# Designing a nanobody against a putative addiction module antidote protein

The target is a putative addiction module antidote protein from unclassified Betaproteobacteria, possibly just one domain of it. Its binding site is largely helical, with aromatic and aliphatic side chains bordered by acidic residues and loops.

Target sequence: MKRERKAVPAAVPHEDWLLEQLTDAEFAAEYLNAALVEGDQAAFMLALRDVARARGGMTAVARRTGMNRVALTRALSESGNPELRSLTKILDASGVRLQFVAQCARRGGGRAAKTSARRGA

Starting nanobody: QVQLVESGGGLVQAGGSLRLSCAASGFTEGYFIEAWYRQAPGKEREWVAAIIANSSATRYADSVKGRFTISRDNAKNTVYLQMNSLKPEDTAVYYCNVLVLTRSSGRYHYWGQGTQVTVSA

The predicted pose of the binder on its target:
């Protein structure tokens, strides 16, 4: 007998919960933006893979982008480095677009970190 | 190196209110989603509410919508769960959770030790 649909599995990986939330495009965009703030490409690629999975899965994204499914999977791996053209296609197929904002105070020590003077650094 | 400490649990009568706190200590790189989960005796852990770090985006489980509110105090690095109109079925250990996306490892969940909430009829 299957578990009740509302129950969280004992191993609580939260993947099912996360993917459900990412079907909302606004939440997905905020999730991707949060990943970009870290500046860690592997984290961003993981977040993008999550969004792609939530919004139709790899097969559907491959179809919408015209990419080979194996190539798409490799591009979205934690070590992937897709070209901008491929990234843009994947984002569009996932219901999300790139948006740029002006650079502001760097994270790392709060908003005041940008004003610290580094003498001898 | 995130450490999560929950507080604010206790015994309350049905219809009452409690506010749970989760204090995070240390720097939180890749600190993406803060959430509350709960686990009643003999049940699987279930998600309750979530907030994206550095954002106002929130999500709630259907069973608590309109009664519970998640919020964040960035200055104190603390997440709150305001629980109103409490019911006996809200009785559980409540856990603070932080989802972190890191380089190389994918998704990490940090858990607090939990705080007991007991709602008597």

Residues are numbered sequentially along each chain, not by an antibody scheme. All structures and mutation effects come from a model's predictions, not from measurements. Each design is a mutation of the nanobody's parent sequence, the best so far, and is compared with it.

## Around the target's His14 and Trp17

His109Asn alters a CDR3 residue that hydrogen-bonds to the target's His14 and rests against it. Predicted affinity is essentially unchanged. Asparagine preserves both interactions in a shifted pose, suggesting that the histidine ring is dispensable.

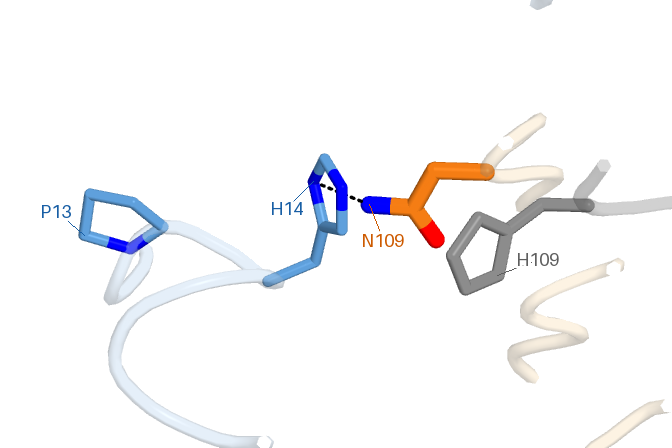
His109Asn beside the target's Pro13 and His14, with the old side chain gray, the new one orange and target residues blue. Dashes in these pictures mark polar contacts in a single prediction; the text counts only contacts that most of the models share.

His109Asp replaces the same partner of the target's His14 with an acid. This design is expected to be a stronger binder and becomes the parent sequence. The pose moves, and aspartate keeps the hydrogen bond but loses the packing. A carboxylate is a good acceptor for histidine, though the contacts alone do not explain the gain.

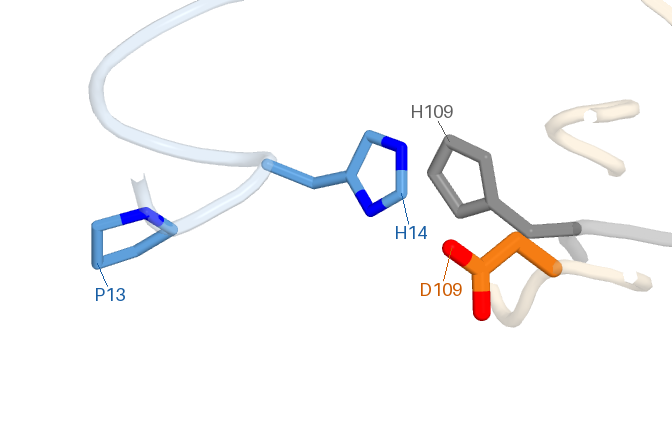
His109Asp beside the target's Pro13 and His14.

Asn97Tyr changes another CDR3 residue hydrogen-bonded to the target's His14. The model finds binding about as likely as before, so the parent sequence stays. Tyrosine lies against the target's Trp17 instead, and packing added elsewhere in the shifted pose may offset the lost bond.

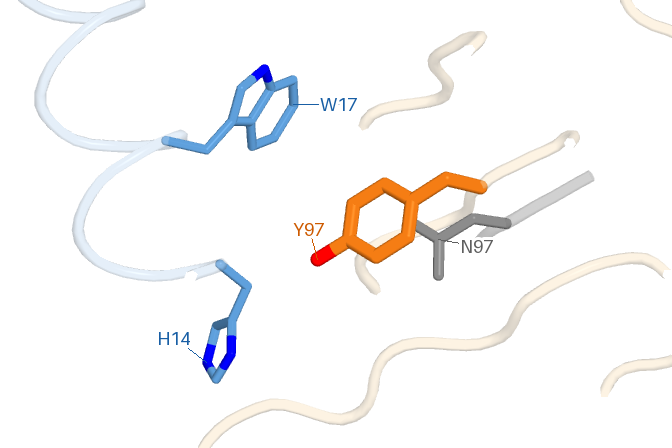
Asn97Tyr with the target's His14 and Trp17.

Ala50Tyr enlarges a CDR2 residue that sits against the target's Trp17. Predicted affinity decreases. Tyrosine still meets Trp17, but the pose changes: the binder's Trp47 and Arg59 lose contacts with the target's Gln21, and its Ala57 leaves the target's Phe27. The ring is probably too bulky here.

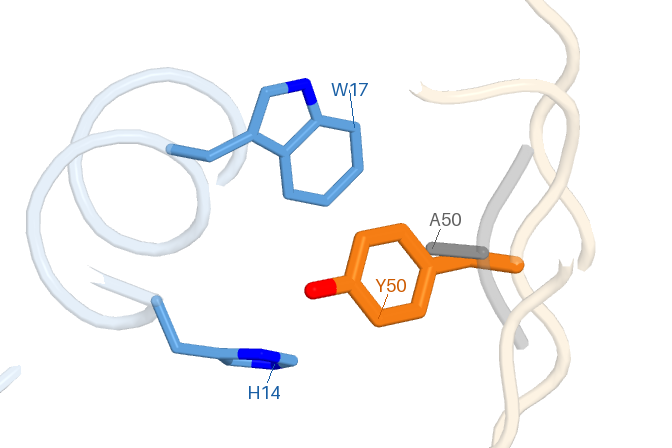
Ala50Tyr with the target's His14 and Trp17.

## The target's Tyr31 and its acidic surroundings

Arg103Glu reverses the charge of a CDR3 residue lying against the target's Asp40 and Ala42. The result is expected to be a weaker binder. The pose shifts and glutamate sits close to Asp40, where like charges probably repel.

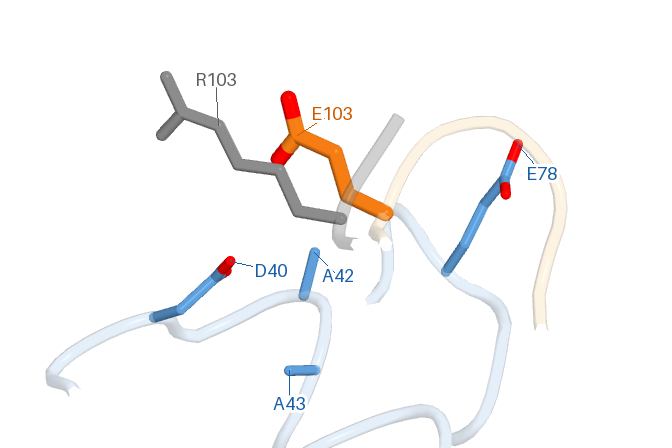
Arg103Glu near the target's Asp40, Ala42, Ala43 and Glu78.

Tyr31Phe removes the hydroxyl from a CDR1 residue that only grazes the target's Glu38. Predicted affinity increases, and the mutation is carried forward. Phenylalanine settles against the target's Tyr31, Ala34 and Ala35, although the binder's Ile33 loses the target's Phe27. Without a hydroxyl to bury, the ring likely fits this nonpolar patch better.

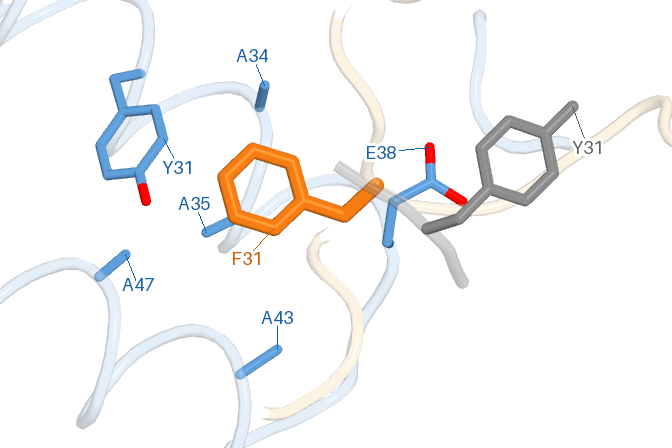
Tyr31Phe among the target's Tyr31, Ala34, Ala35 and Glu38.

Asn54Met replaces a CDR2 residue hydrogen-bonded to the target's Glu38. Predicted affinity holds roughly steady, leaving the parent sequence in place. Methionine scarcely reaches Glu38, and in the altered pose the binder's Ser55 loses its bond to the target's Glu30. The contacts do not show why these losses are tolerated.

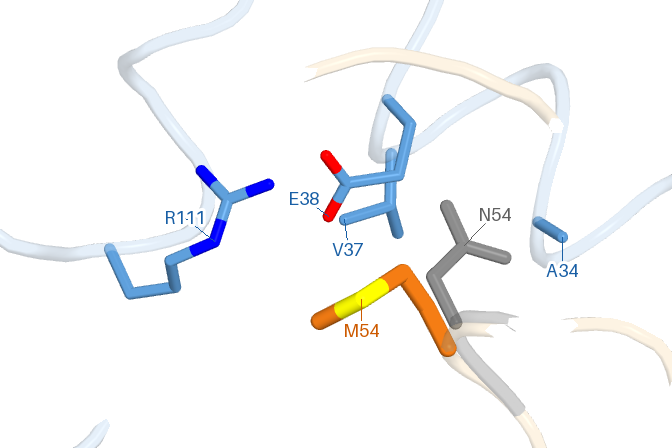
Asn54Met near the target's Ala34, Val37 and Glu38.

Phe31Ile exchanges the ring resting on the target's Tyr31, Ala34 and Ala35 for a branched side chain. This design is less likely to bind, by the model. Isoleucine leaves the patch and only brushes the target's Glu38, so shape and reach seem to matter as well as hydrophobicity.

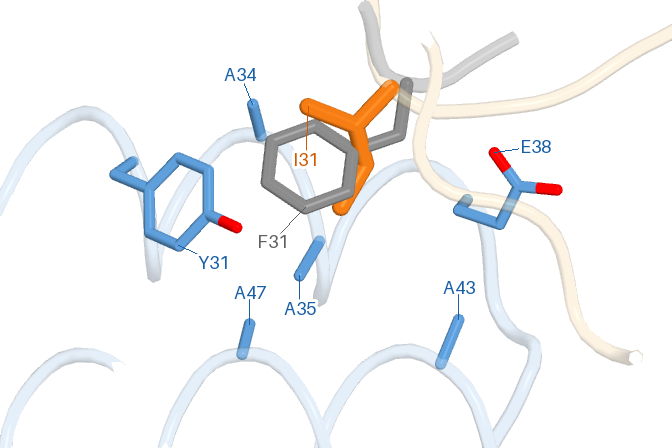
Phe31Ile among the target's Tyr31, Ala34, Ala35 and Glu38.

Arg107Lys alters the CDR3 residue forming a salt bridge with the target's Asp50. Predicted affinity decreases. Lysine retains the bridge and adds packing on the target's Leu18, so the contacts give no clear cause. Arginine's broad guanidinium group may pair better with the carboxylate.

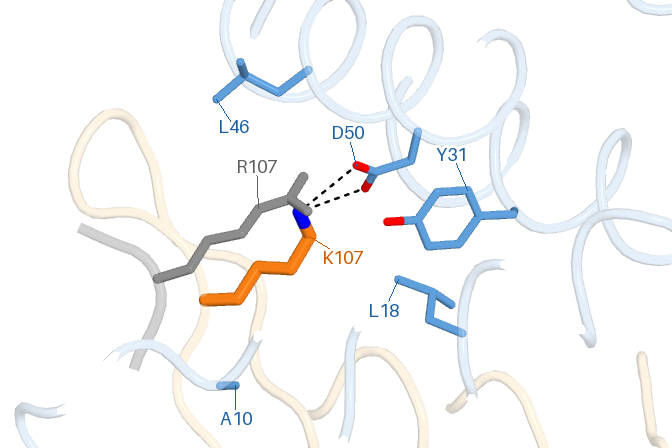
Arg107Lys with the target's Leu18 and Asp50.

Gly30Ser adds a side chain where CDR1 passes lightly by the target's Glu38. A weaker binder is expected. Serine both hydrogen-bonds to Glu38 and presses against it, but the loop may need a backbone conformation that glycine adopts more easily.

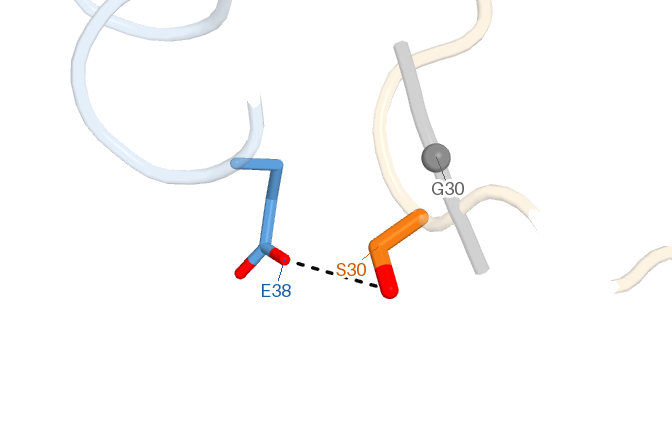
Gly30Ser beside the target's Glu38.

Gly30Asn puts an amide at the same position, at the fringe of the target's Glu38. Predicted affinity decreases here too. Asparagine rests on Glu38, and the similar outcome with serine suggests that glycine's flexibility or small size is worth more than the added contact.

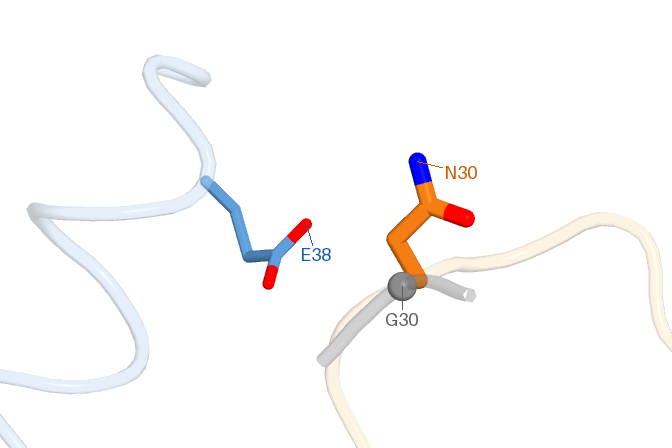
Gly30Asn beside the target's Glu38.

Arg103Ser shortens a residue that, in the current parent sequence, makes only glancing contact with the target's Leu46 and Glu78. The model rates this design more likely to bind, and it becomes the parent sequence. Serine has no lasting target contact, so the reason is uncertain. A small neutral residue may avoid both arginine's bulk and glutamate's repulsion.

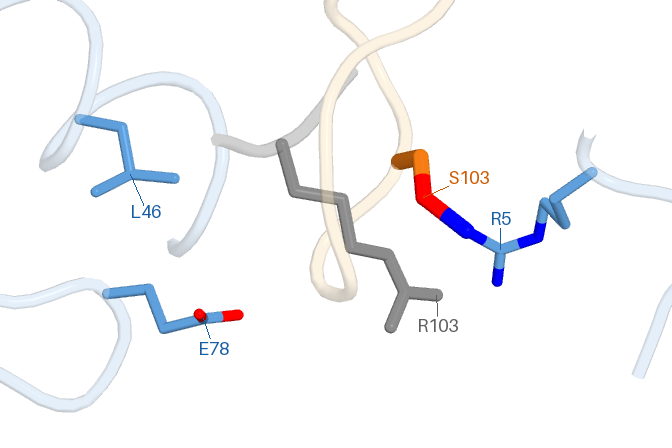
Arg103Ser near the target's Arg5, Leu46 and Glu78.

## The aromatic core and its rim

Asp109Ser changes the residue now both hydrogen-bonded to and packed against the target's His14. Predicted affinity is little changed, and aspartate is retained. Serine makes the same interactions in a shifted pose, so negative charge appears unnecessary. The contacts do not explain why asparagine offered no gain earlier.

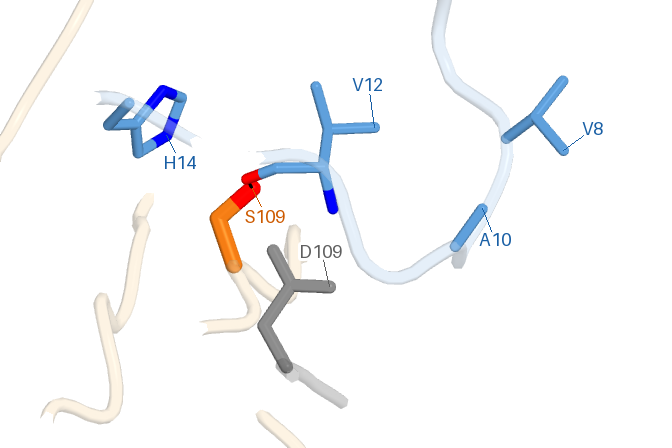
Asp109Ser with the target's Val8, Ala10, Val12 and His14.

Ala50Gln places a long polar side chain where alanine meets the target's Trp17. This design is expected to be a much weaker binder. Glutamine lies on the target's Phe27 instead, and despite new contacts elsewhere, the rearranged pose separates the binder's Leu101 from the target's Tyr31. As with tyrosine, room is probably lacking, and burying an amide may add to the cost.

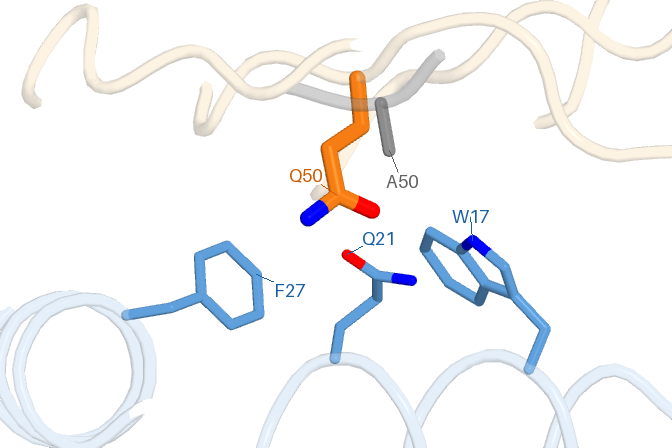
Ala50Gln with the target's Trp17, Gln21 and Phe27.

Glu29Asp shortens a CDR1 residue with no persistent target contact. Predicted affinity stays about level, and the parent sequence stands. Aspartate also finds no stable partner, consistent with a position outside the interface.

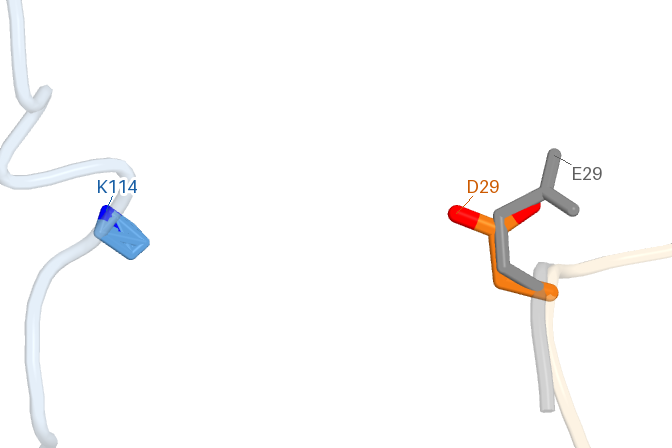
Glu29Asp with the target's Lys114.

Asn54Lys introduces a positive charge where asparagine now only skims the target's Glu38. By the model, binding becomes less likely. Lysine forms a salt bridge with Glu38, but the binder's Phe31 loses contact with the target's Ala47. The ion pair may not repay that disturbance to nonpolar packing.

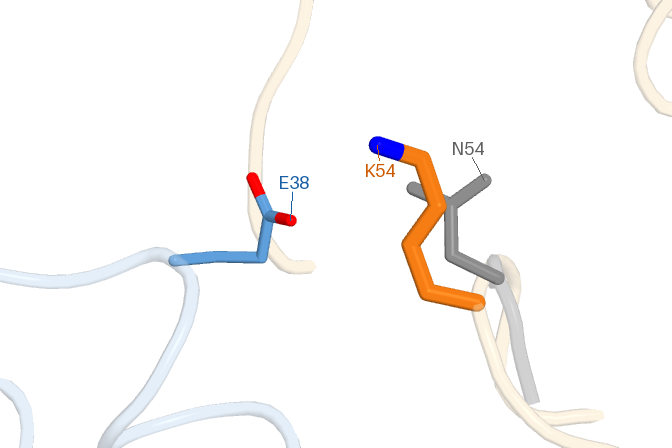
Asn54Lys beside the target's Glu38.

Ser55Gly removes the CDR2 side chain hydrogen-bonded to the target's Glu30. Predicted affinity decreases. Glycine makes no sustained contact, although the binder's Asn97 gains a bond to the target's His14. Since Asn54Met lost the Glu30 bond without penalty, added loop flexibility may be part of the cause.

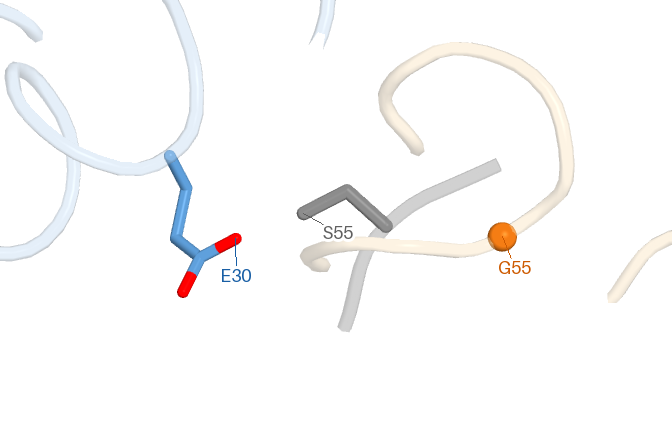
Ser55Gly beside the target's Glu30.

Leu99Phe enlarges a CDR3 residue in light contact with the target's Trp17. Predicted affinity decreases sharply. Phenylalanine packs against the target's His14 and Leu18, but the pose shifts, taking the binder's Ala57 off the target's Phe27 and bringing its Arg107 near the target's like-charged Arg53. The ring probably wedges the partners out of alignment.

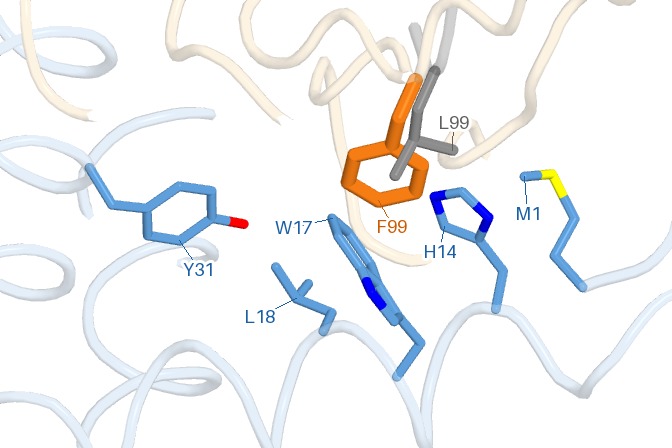
Leu99Phe among the target's His14, Trp17 and Leu18.

## What the predictions favor

The best design, Tyr31Phe/Arg103Ser/His109Asp, is expected to be a much stronger binder than the starting nanobody, though its modelled interface is only moderately confident.

Its sequence: QVQLVESGGGLVQAGGSLRLSCAASGFTEGFFIEAWYRQAPGKEREWVAAIIANSSATRYADSVKGRFTISRDNAKNTVYLQMNSLKPEDTAVYYCNVLVLTSSSGRYDYWGQGTQVTVSA

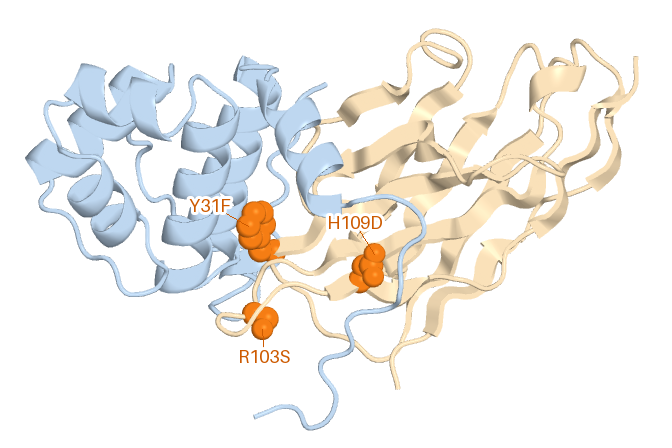
The whole complex, with the target pale blue, the binder pale orange and side chains that differ from the start as orange spheres.

The predictions favor a snug nonpolar surface over the target's Trp17, Phe27 and Tyr31. The binder supplies it through Ile33, Trp47, Ile52, Ala57 and Leu101, none of which was varied, together with a small alanine at 50. Phenylalanine at binder position 31 extends the packing over the target's Ala34 and Ala35.

Around this core, the model favors arginine at binder position 107 for the target's Asp50, serine at 55 for its Glu30, and aspartate or serine at 109 for its His14. The binder's Arg59, also unvaried, pairs with the target's Asp24. Position 103 does best with a small neutral residue, and position 30 with glycine.

The predictions disfavor extra bulk at binder positions 50 and 99, an acid at 103 near the target's Asp40, and isoleucine in place of the ring at 31. They also discourage reaching for the target's Glu38 with a side chain at 30 or lysine at 54, where added contacts come with lower predicted affinity.